# A nanobody against a rhodanese-like domain

A phenylalanine on a loop, among lysines and glutamates, marked the binding site on this rhodanese-like domain-containing protein from Nitrososphaerota. Every gain, loss and neutral result described here was estimated by computation rather than measured, as was every structure.

Target sequence: MVKTINADELKKNRKNYVLIDVREQEELLGGNIRDSIHLPLGQLIRKARKTEKEEFGPEERHHLFLVLTKQVDVKKSLGKKICMYCSFGYRGSIAADELVKSGIKADIVNLEGGFAAWENHNGNSGTKTY

Starting nanobody: QVQLQESGGGLVQAGGSLRLSCTASGRTSSLKTMGWFRQAPGKEREFVATVIWRGGITDYADSVKGRFTISRDNAKNTVYLQMNSLKPEDTAVYYCAADPALSGSREEDYDYWGQGTQVTVSS

Backbone model:
């Protein structure tokens, strides 16, 4: 089973996570979570599979995955957990499972309810998110 | 501790090719990543290509994909940048960089730098 985190918990612990938006580029027009990196599901899977070299153990695969995203300070990010999100949680669950299948040793979670839940957490009265 | 020496820069016509070399000396056994960055006049230095020594994993800036190839020679502690189909916008000082960690496209992640070699592409 893929581990999850809800929006309340993520907001409280935001700086402990590398947050990955696995939606397609066009979906970002409606907003995204601040400081998330963007890596559509297909690209994420391809980069994870690139780490699947015999000579790399699970910690090195984690390190290399972060390098291949080209969007993070790797040295500052290695101590963080990884949280995936999409619009409602389905693709984020797939992304998390694919990282685990590639042997990447990190704490990997999916944002429960995706960006939709994040938006509701920040504004049950109709506020926007970042 | 680690010294990087670039060579192979020069003047070339648009559409032409050039091969850059970078040789590492000193305590090279600790290096895990080598790569190339470039800086055009009046611009910030930008990523070009990287190779992770173990496993031979390469990555490229989008602007050079399909035209540039990074490769390595472990016996000589040397990386190469083969630059094909050169354009005037490729004109820059090209810097070799190296790091003891698995590093990528961020110049801040590299501990060691060469002096740079000028590449000029005339139209």
């Amino acid at each position: 089973m893929v581990k999850t985190i809800n929006a309340d918990e993520l907001k409280k612990n935001r700086k402990n996570y590398v947050l990955i938006d696995v939606r397609e580029q066009e979906e970002l027009l409606g907003g995204n979570i601040r400081d998330s990196i963007h890596l559509p599901l297909g690209q994420l899977i391809r980069k994870a599979r690139k780490t699947e070299k015999e000579e790399f153990g699970p910690e090195e695969r984690h390190h290399l995955f972060l390098v291949l995203t080209k969007q993070v300070d790797v040295k500052k990010s290695l101590g963080k957990k990884i949280c995936m999100y999409c619009s409602f949680g389905y693709r984020g669950s797939i992304a998390a499972d694919e990282l685990v299948k590639s042997g990447i040793k990190a704490d990997i979670v999916n944002l429960e309810g995706g960006f939709a839940a994040w938006e509701n957490h920040n504004g049950n009265s109709g506020t926007k998110t970042y | 501790q680690v010294q990087l020496q670039e060579s192979g820069g020069g003047l070339v016509q648009a559409g032409g090719s050039l091969r850059l070399s970078c040789t590492a000396s000193g305590r090279t056994s600790s290096l895990k990543t080598m790569g190339w960055f470039r800086q055009a006049p009046g611009k910030e230095r930008e990523f070009v290509a990287t190779v992770i020594w173990r496993g031979g994993i390469t990555d490229y800036a989008d602007s050079v994909k399909g035209r540039f190839t990074i490769s390595r020679d472990n016996a000589k502690n040397t990386v190469y940048l083969q630059m094909n189909s050169l354009k005037p916008e490729d004109t820059a000082v090209y810097y070799c960089a190296a790091d003891p960690a698995l590093s990528g496209s961020r110049e801040e992640d590299y501990d060691y730098w060469g002096q740079g070699t000028q590449v000029t592409v005339s139209s």

The nanobody's CDR2 loop lay against that phenylalanine, target Phe56, and reached target Glu60 and Leu64 on the adjoining helix. CDR3 met target His63 and the following loop, at target Lys70 and Asp73. A script chose the mutations, all in the nanobody, and applied each round's set to the running best.

## The two target loops

Round 1 changed aspartate 109 to tyrosine in CDR3, where the aspartate had only grazed target Lys75. Predicted affinity fell, and no reliable pose emerged. A small acid may have suited the nearby lysine better than a bulky ring.

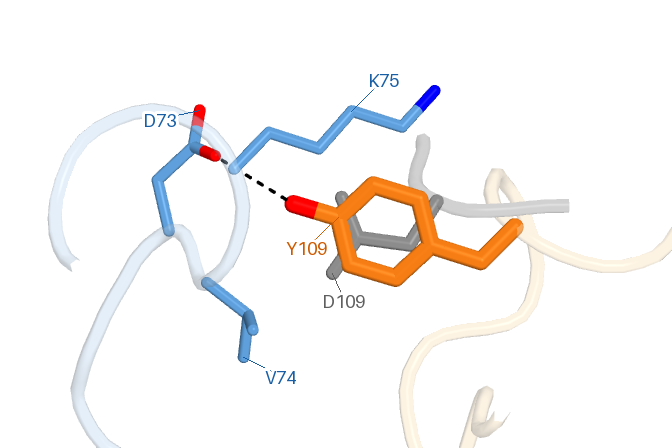
Aspartate 109 to tyrosine, with the old side chain in gray, the new one in orange, and target Asp73, Val74 and Lys75 in blue. Throughout, dashed lines are the polar contacts of just the one model drawn; the discussion ignores those that don't recur across predictions.

Round 2 made two CDR2 mutations, glycine 55 to proline and threonine 58 to isoleucine. The glycine had brushed target Lys53 and Glu55, and the threonine's backbone had hydrogen-bonded to target Lys50. The pair scored below the running best and could not be placed with confidence. Proline may have distorted the loop, though neither mutation was tested alone.

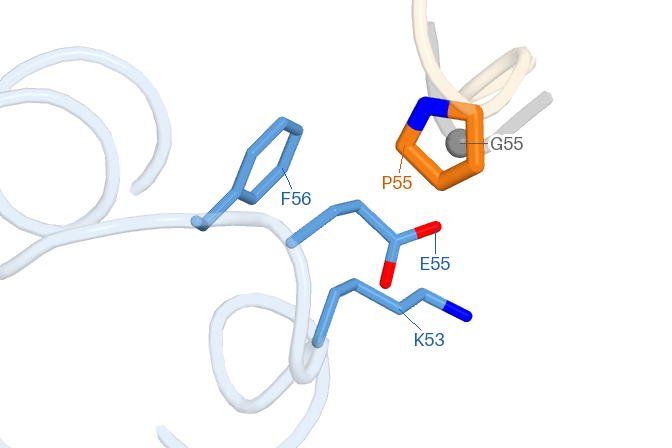
Glycine 55 to proline, beside target Lys53, Glu55 and Phe56.

Round 3 combined arginine 54 to leucine in CDR2 with aspartate 99 to asparagine, glycine 104 to proline and arginine 106 to lysine in CDR3. Binder Arg54 had hydrogen-bonded to the backbone of target Glu55, rested on target Phe56 and formed a salt bridge with target Glu60. Binder Asp99 had no steady partner, Gly104 had skimmed target Val67, and binder Arg106 had paired with target Asp73. Predicted affinity fell, so the starting design remained the running best. The pose was uncertain, but leucine could not have supplied arginine's polar bonds.

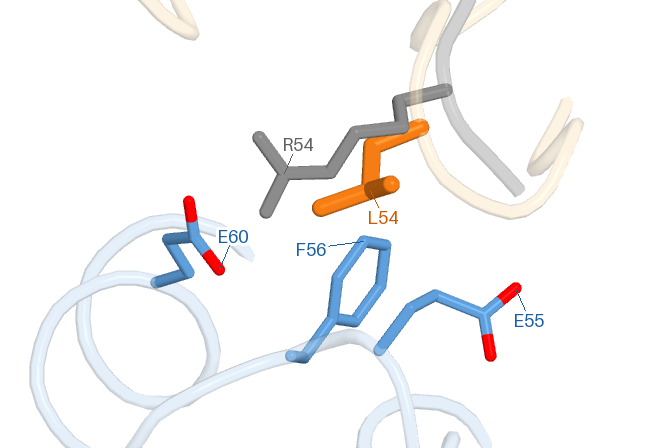
Arginine 54 to leucine, with target Glu55, Phe56 and Glu60.

## The target helix and the CDR2 turn

Round 4 changed alanine 101 to threonine, leucine 102 to tyrosine, serine 105 to valine and aspartate 111 to glutamate, all in CDR3. The leucine had lain against target His63, bonding to it through the backbone, and the serine had touched target Lys70. The other two had no lasting contacts. Predicted affinity rose, and all four mutations were carried forward.

Binder Tyr102 kept the leucine's contacts, spread onto target Glu60 and Leu64, and hydrogen-bonded to that glutamate. Binder Val105 stayed on target Lys70, binder Thr101 and Glu111 found no steady partners, and binder Ile57 left target Leu64. The tyrosine seemed the likeliest contributor, offering the helix both a broad ring and a hydroxyl, but its effect was not isolated.

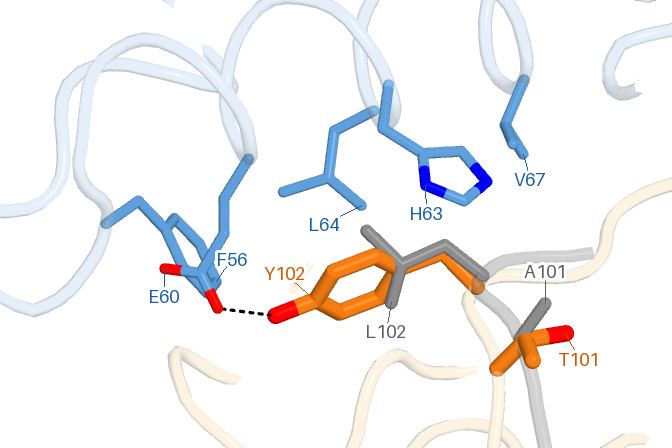
Leucine 102 to tyrosine and alanine 101 to threonine, near target Glu60, His63 and Leu64.

Round 5 changed arginine 54 to asparagine, glycine 55 to tyrosine, aspartate 59 to tyrosine and tyrosine 102 to asparagine. The arginine and tyrosine had shared target Glu60, the glycine's backbone had bonded to target Glu55, and the aspartate had touched target Leu68 and paired with target Lys70. The variant scored far below the running best, without a trustworthy pose. Removing two partners of the glutamate was one plausible cause among several.

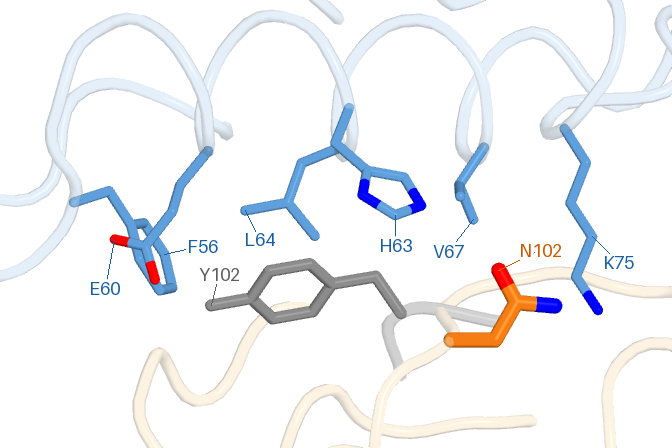
Tyrosine 102 to asparagine, overlaid on the earlier design's pose, with target Glu60, His63 and Leu64.

Round 6 changed only glycine 55 to alanine, at the backbone hydrogen bond to target Glu55. Predicted affinity fell sharply, and the nanobody had no dependable placement. Since one methyl group was enough, the turn probably needed either a backbone shape that glycine adopts easily or the room left by having no side chain.

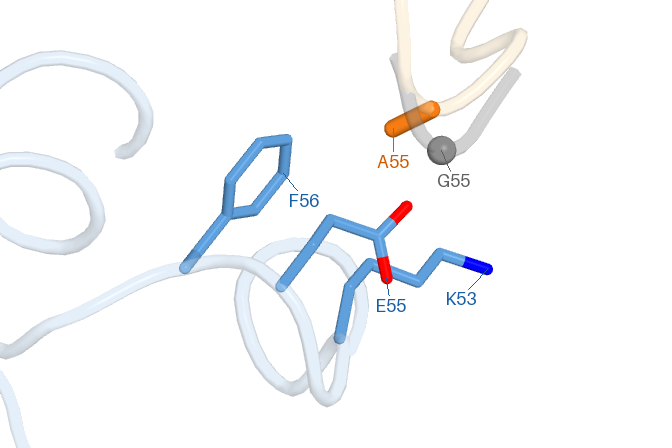
Glycine 55 to alanine, next to target Lys53, Glu55 and Phe56.

## The helix and its flanks

Round 7 changed arginine 106 to glycine, removing the side chain that had formed a salt bridge with target Asp73. The variant scored about level with the running best and was not kept. The glycine merely grazed target Lys70. Binder Phe47, Arg54 and Ile57 gained packing contacts while binder Ile52 and Asp59 lost some. The salt bridge may have been worth little, or this shift may have offset its loss.

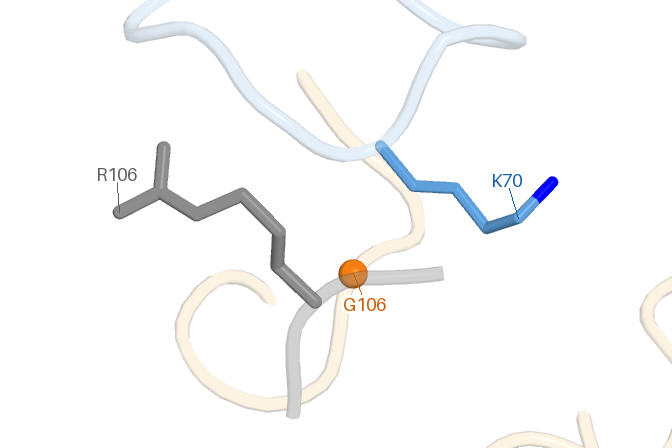
Arginine 106 to glycine near target Lys70, with the old binder overlaid on the new pose.

Round 8 paired glycine 55 to glutamine with tyrosine 102 to leucine. The glycine had bonded to target Glu55, and the tyrosine had covered target Glu60, His63 and Leu64. A steep fall in predicted affinity followed, with no credible pose. Leucine had been compatible with the starting pose, and round 6 suggested that losing the glycine could have sufficed.

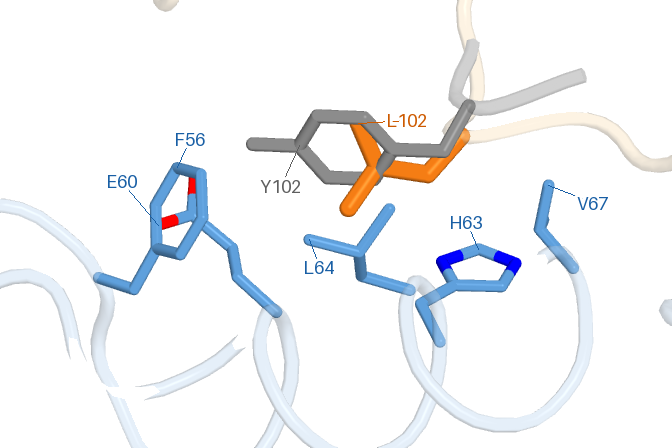
Tyrosine 102 to leucine, facing target Glu60, His63 and Leu64.

Round 9 changed isoleucine 57 to valine and tyrosine 102 to glutamate. The CDR2 isoleucine had leaned on target Lys53, Phe56 and Leu68, and the tyrosine on the helix. This design scored far below the running best, its placement unresolved. The new acid may have repelled target Glu60, while valine offered less nonpolar surface.

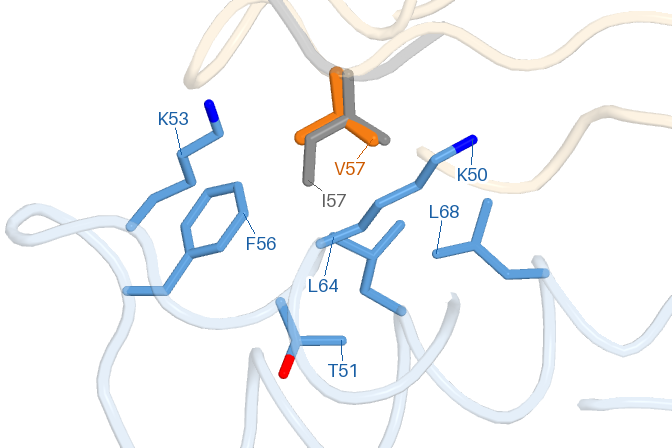
Isoleucine 57 to valine, among target Lys53, Phe56, Leu64 and Leu68.

Round 10 changed aspartate 59 to leucine in CDR2. The aspartate had touched target Leu68 and Lys70, forming a salt bridge with the latter. Predicted affinity rose, making this the running best. Leucine kept both packing contacts without the charge pair. A nonpolar side chain probably suited the target leucine and the lysine's hydrocarbon stem, and avoided the cost of stripping water from a carboxylate.

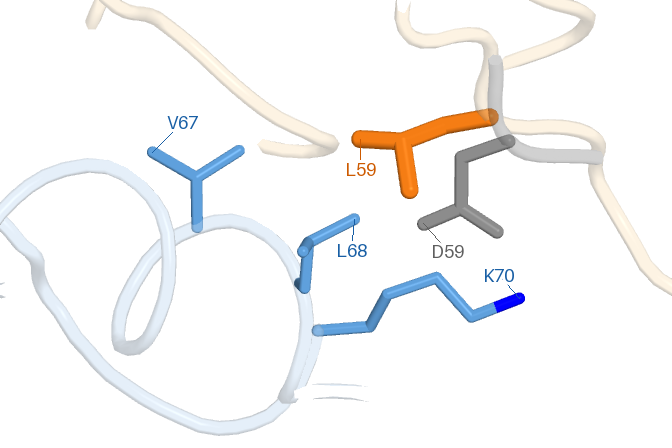
Aspartate 59 to leucine, beside target Val67, Leu68 and Lys70.

Round 11 changed arginine 54 to isoleucine, isoleucine 57 to valine, serine 103 to arginine and glycine 104 to arginine. The two CDR2 residues had engaged target Lys53, Glu55, Phe56 and Glu60, while the CDR3 pair had lightly touched target Val67. Predicted affinity fell a long way, and no pose was convincing. The lost salt bridge and crowding by two long side chains were both possible reasons.

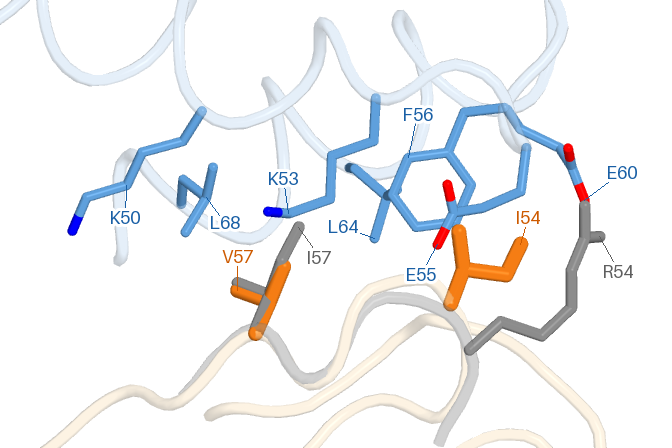
Arginine 54 to isoleucine and isoleucine 57 to valine, overlaid on the earlier pose, with target Lys53, Glu55, Phe56 and Glu60.

Round 12 changed glycine 55 to arginine and tyrosine 102 to histidine, replacing the hydrogen-bond partners of target Glu55 and Glu60, respectively. The result scored far below the running best and lacked a reliable pose. The turn may again have been disturbed, and histidine may have been too short to reach the glutamate.

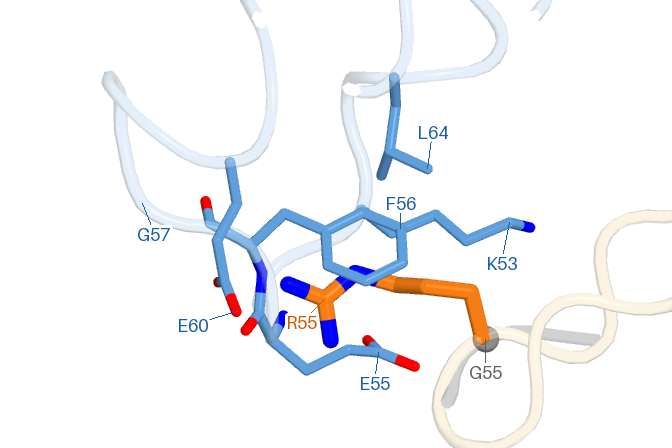
Glycine 55 to arginine, overlaid on the earlier pose, near target Lys53, Glu55 and Phe56.

## CDR3 along the helix and the following loop

Round 13 joined serine 103 to alanine with arginine 106 to glycine. The serine had brushed target Val67, and the arginine had paired with target Asp73. The design scored above the running best and replaced it.

The alanine still only skimmed target Val67, and the glycine grazed target Val72 and Asp73. Elsewhere, salt bridges formed from binder Lys32 to target Glu60 and from binder Asp99 to target Lys75, and binder Asp109 bonded to the backbone of target Val74. Binder Ile57 left target Lys53, and binder Leu59 left target Lys70. Because the glycine alone had been neutral in an earlier design, the alanine or the combination may have let CDR3 settle differently.

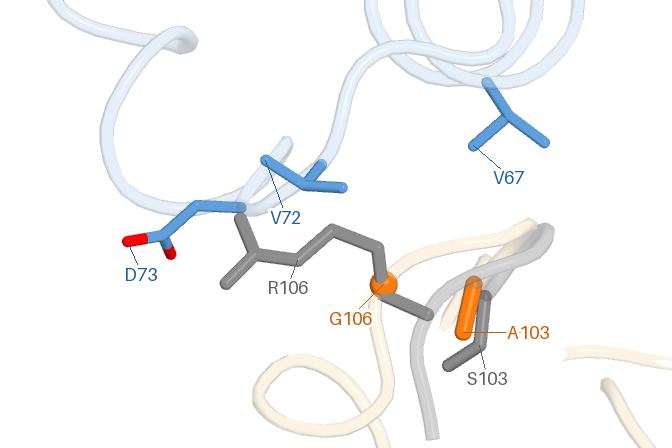
Arginine 106 to glycine and serine 103 to alanine, with target Val67, Val72 and Asp73.

Round 14 changed arginine 54 to glutamate, aspartate 99 to leucine, tyrosine 102 to leucine and glutamate 108 to aspartate. The arginine and tyrosine had held target Glu60, the aspartate had paired with target Lys75, and the glutamate had sat near the like charge of target Asp73. Predicted affinity fell heavily, leaving no clear pose. Removing two salt bridges and setting an acid beside target Glu60 probably contributed.

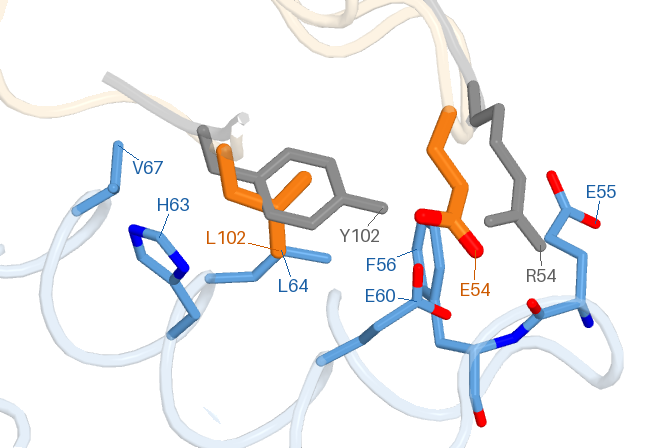
Tyrosine 102 to leucine and arginine 54 to glutamate, overlaid on the earlier pose, with target Glu55, Phe56, Glu60 and His63.

Round 15 changed tyrosine 102 to arginine and glycine 104 to valine. The tyrosine had spanned target Glu60, His63 and Leu64, and the glycine had just reached target Val67. The pair scored far below the running best and could not be positioned reliably. Arginine's charge may have been a poor substitute for the ring, or valine may have crowded the helix.

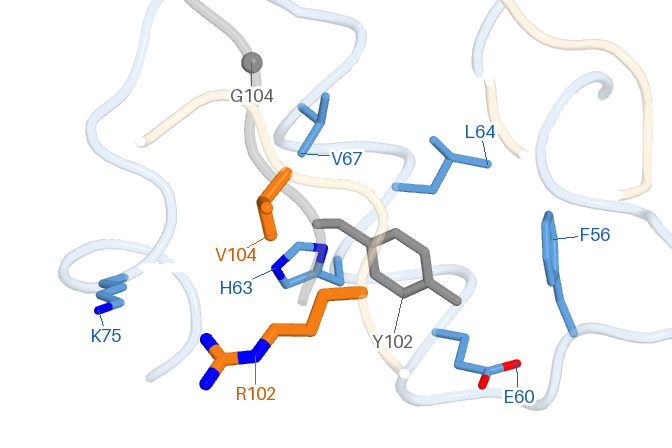
Tyrosine 102 to arginine and glycine 104 to valine, near target Glu60, His63, Leu64 and Val67.

Round 16 changed threonine 101 to aspartate, tyrosine 102 to phenylalanine, alanine 103 to glycine and valine 105 to threonine. The threonine had by then hydrogen-bonded to target Lys75, and the tyrosine to target Glu60 and His63. The alanine had grazed target Val67, and the valine had rested on target Lys70 and Val72. Predicted affinity fell steeply.

Binder Phe102 covered the helix and reached target Phe56, but lost both hydrogen bonds. Binder Asp101 touched target His63 instead of Lys75, and binder Thr105 bonded to the backbone of target Lys70 but left target Val72. Binder Ile52 and Asp109 also lost packing. The missing tyrosine hydroxyl was a reasonable suspect, though the mutations could not be separated.

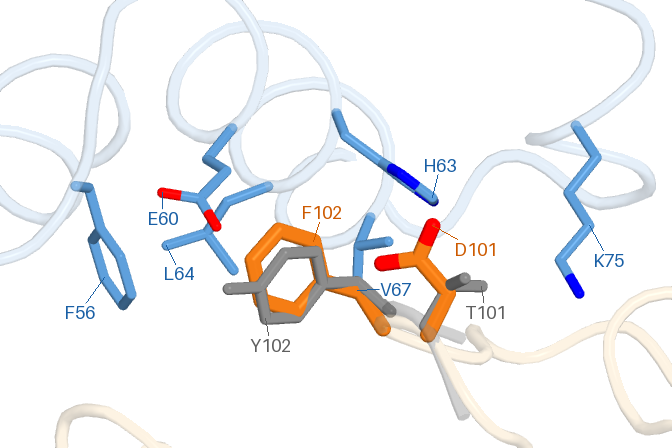
Tyrosine 102 to phenylalanine and threonine 101 to aspartate, with target Phe56, Glu60, His63 and Lys75.

## The whole interface

The round 13 design was the best overall, carrying the mutations of rounds 4, 10 and 13. It scored far above the start, and its interface was predicted with moderate confidence.

Final nanobody: QVQLQESGGGLVQAGGSLRLSCTASGRTSSLKTMGWFRQAPGKEREFVATVIWRGGITLYADSVKGRFTISRDNAKNTVYLQMNSLKPEDTAVYYCAADPTYAGVGEEDYEYWGQGTQVTVSS

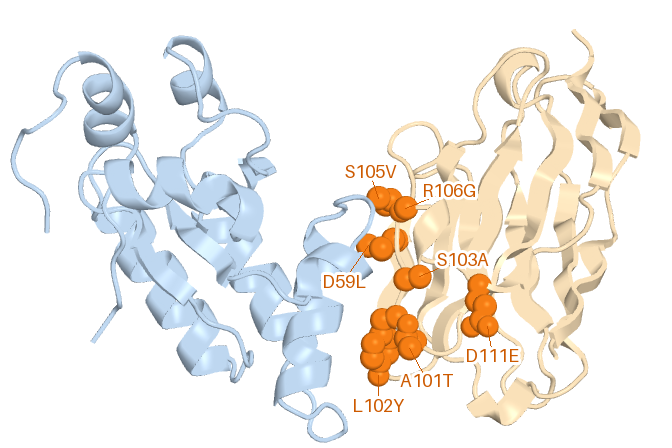
The final complex, with the target in pale blue, the binder in pale orange, and side chains that differ from the start as orange spheres.

The predictions favored a binder that surrounded target Glu60 with Lys32, Arg54 and Tyr102, the last supplying both a ring and a hydrogen-bond donor. In CDR2 they favored glycine at 55 and leucine over aspartate at 59, with binder Ile52 and Ile57 covering target Leu64 and Phe56. In CDR3 they favored small residues at 103, 104 and 106, valine at 105 against target Lys70 and Val72, and acidic or polar side chains at binder positions 99, 101 and 109 around target Lys75.

They disfavored every replacement tried for binder Gly55, and tyrosine in place of binder Asp109. Every variant that gave up binder Arg54 or Tyr102 also lost predicted affinity, although always alongside other mutations.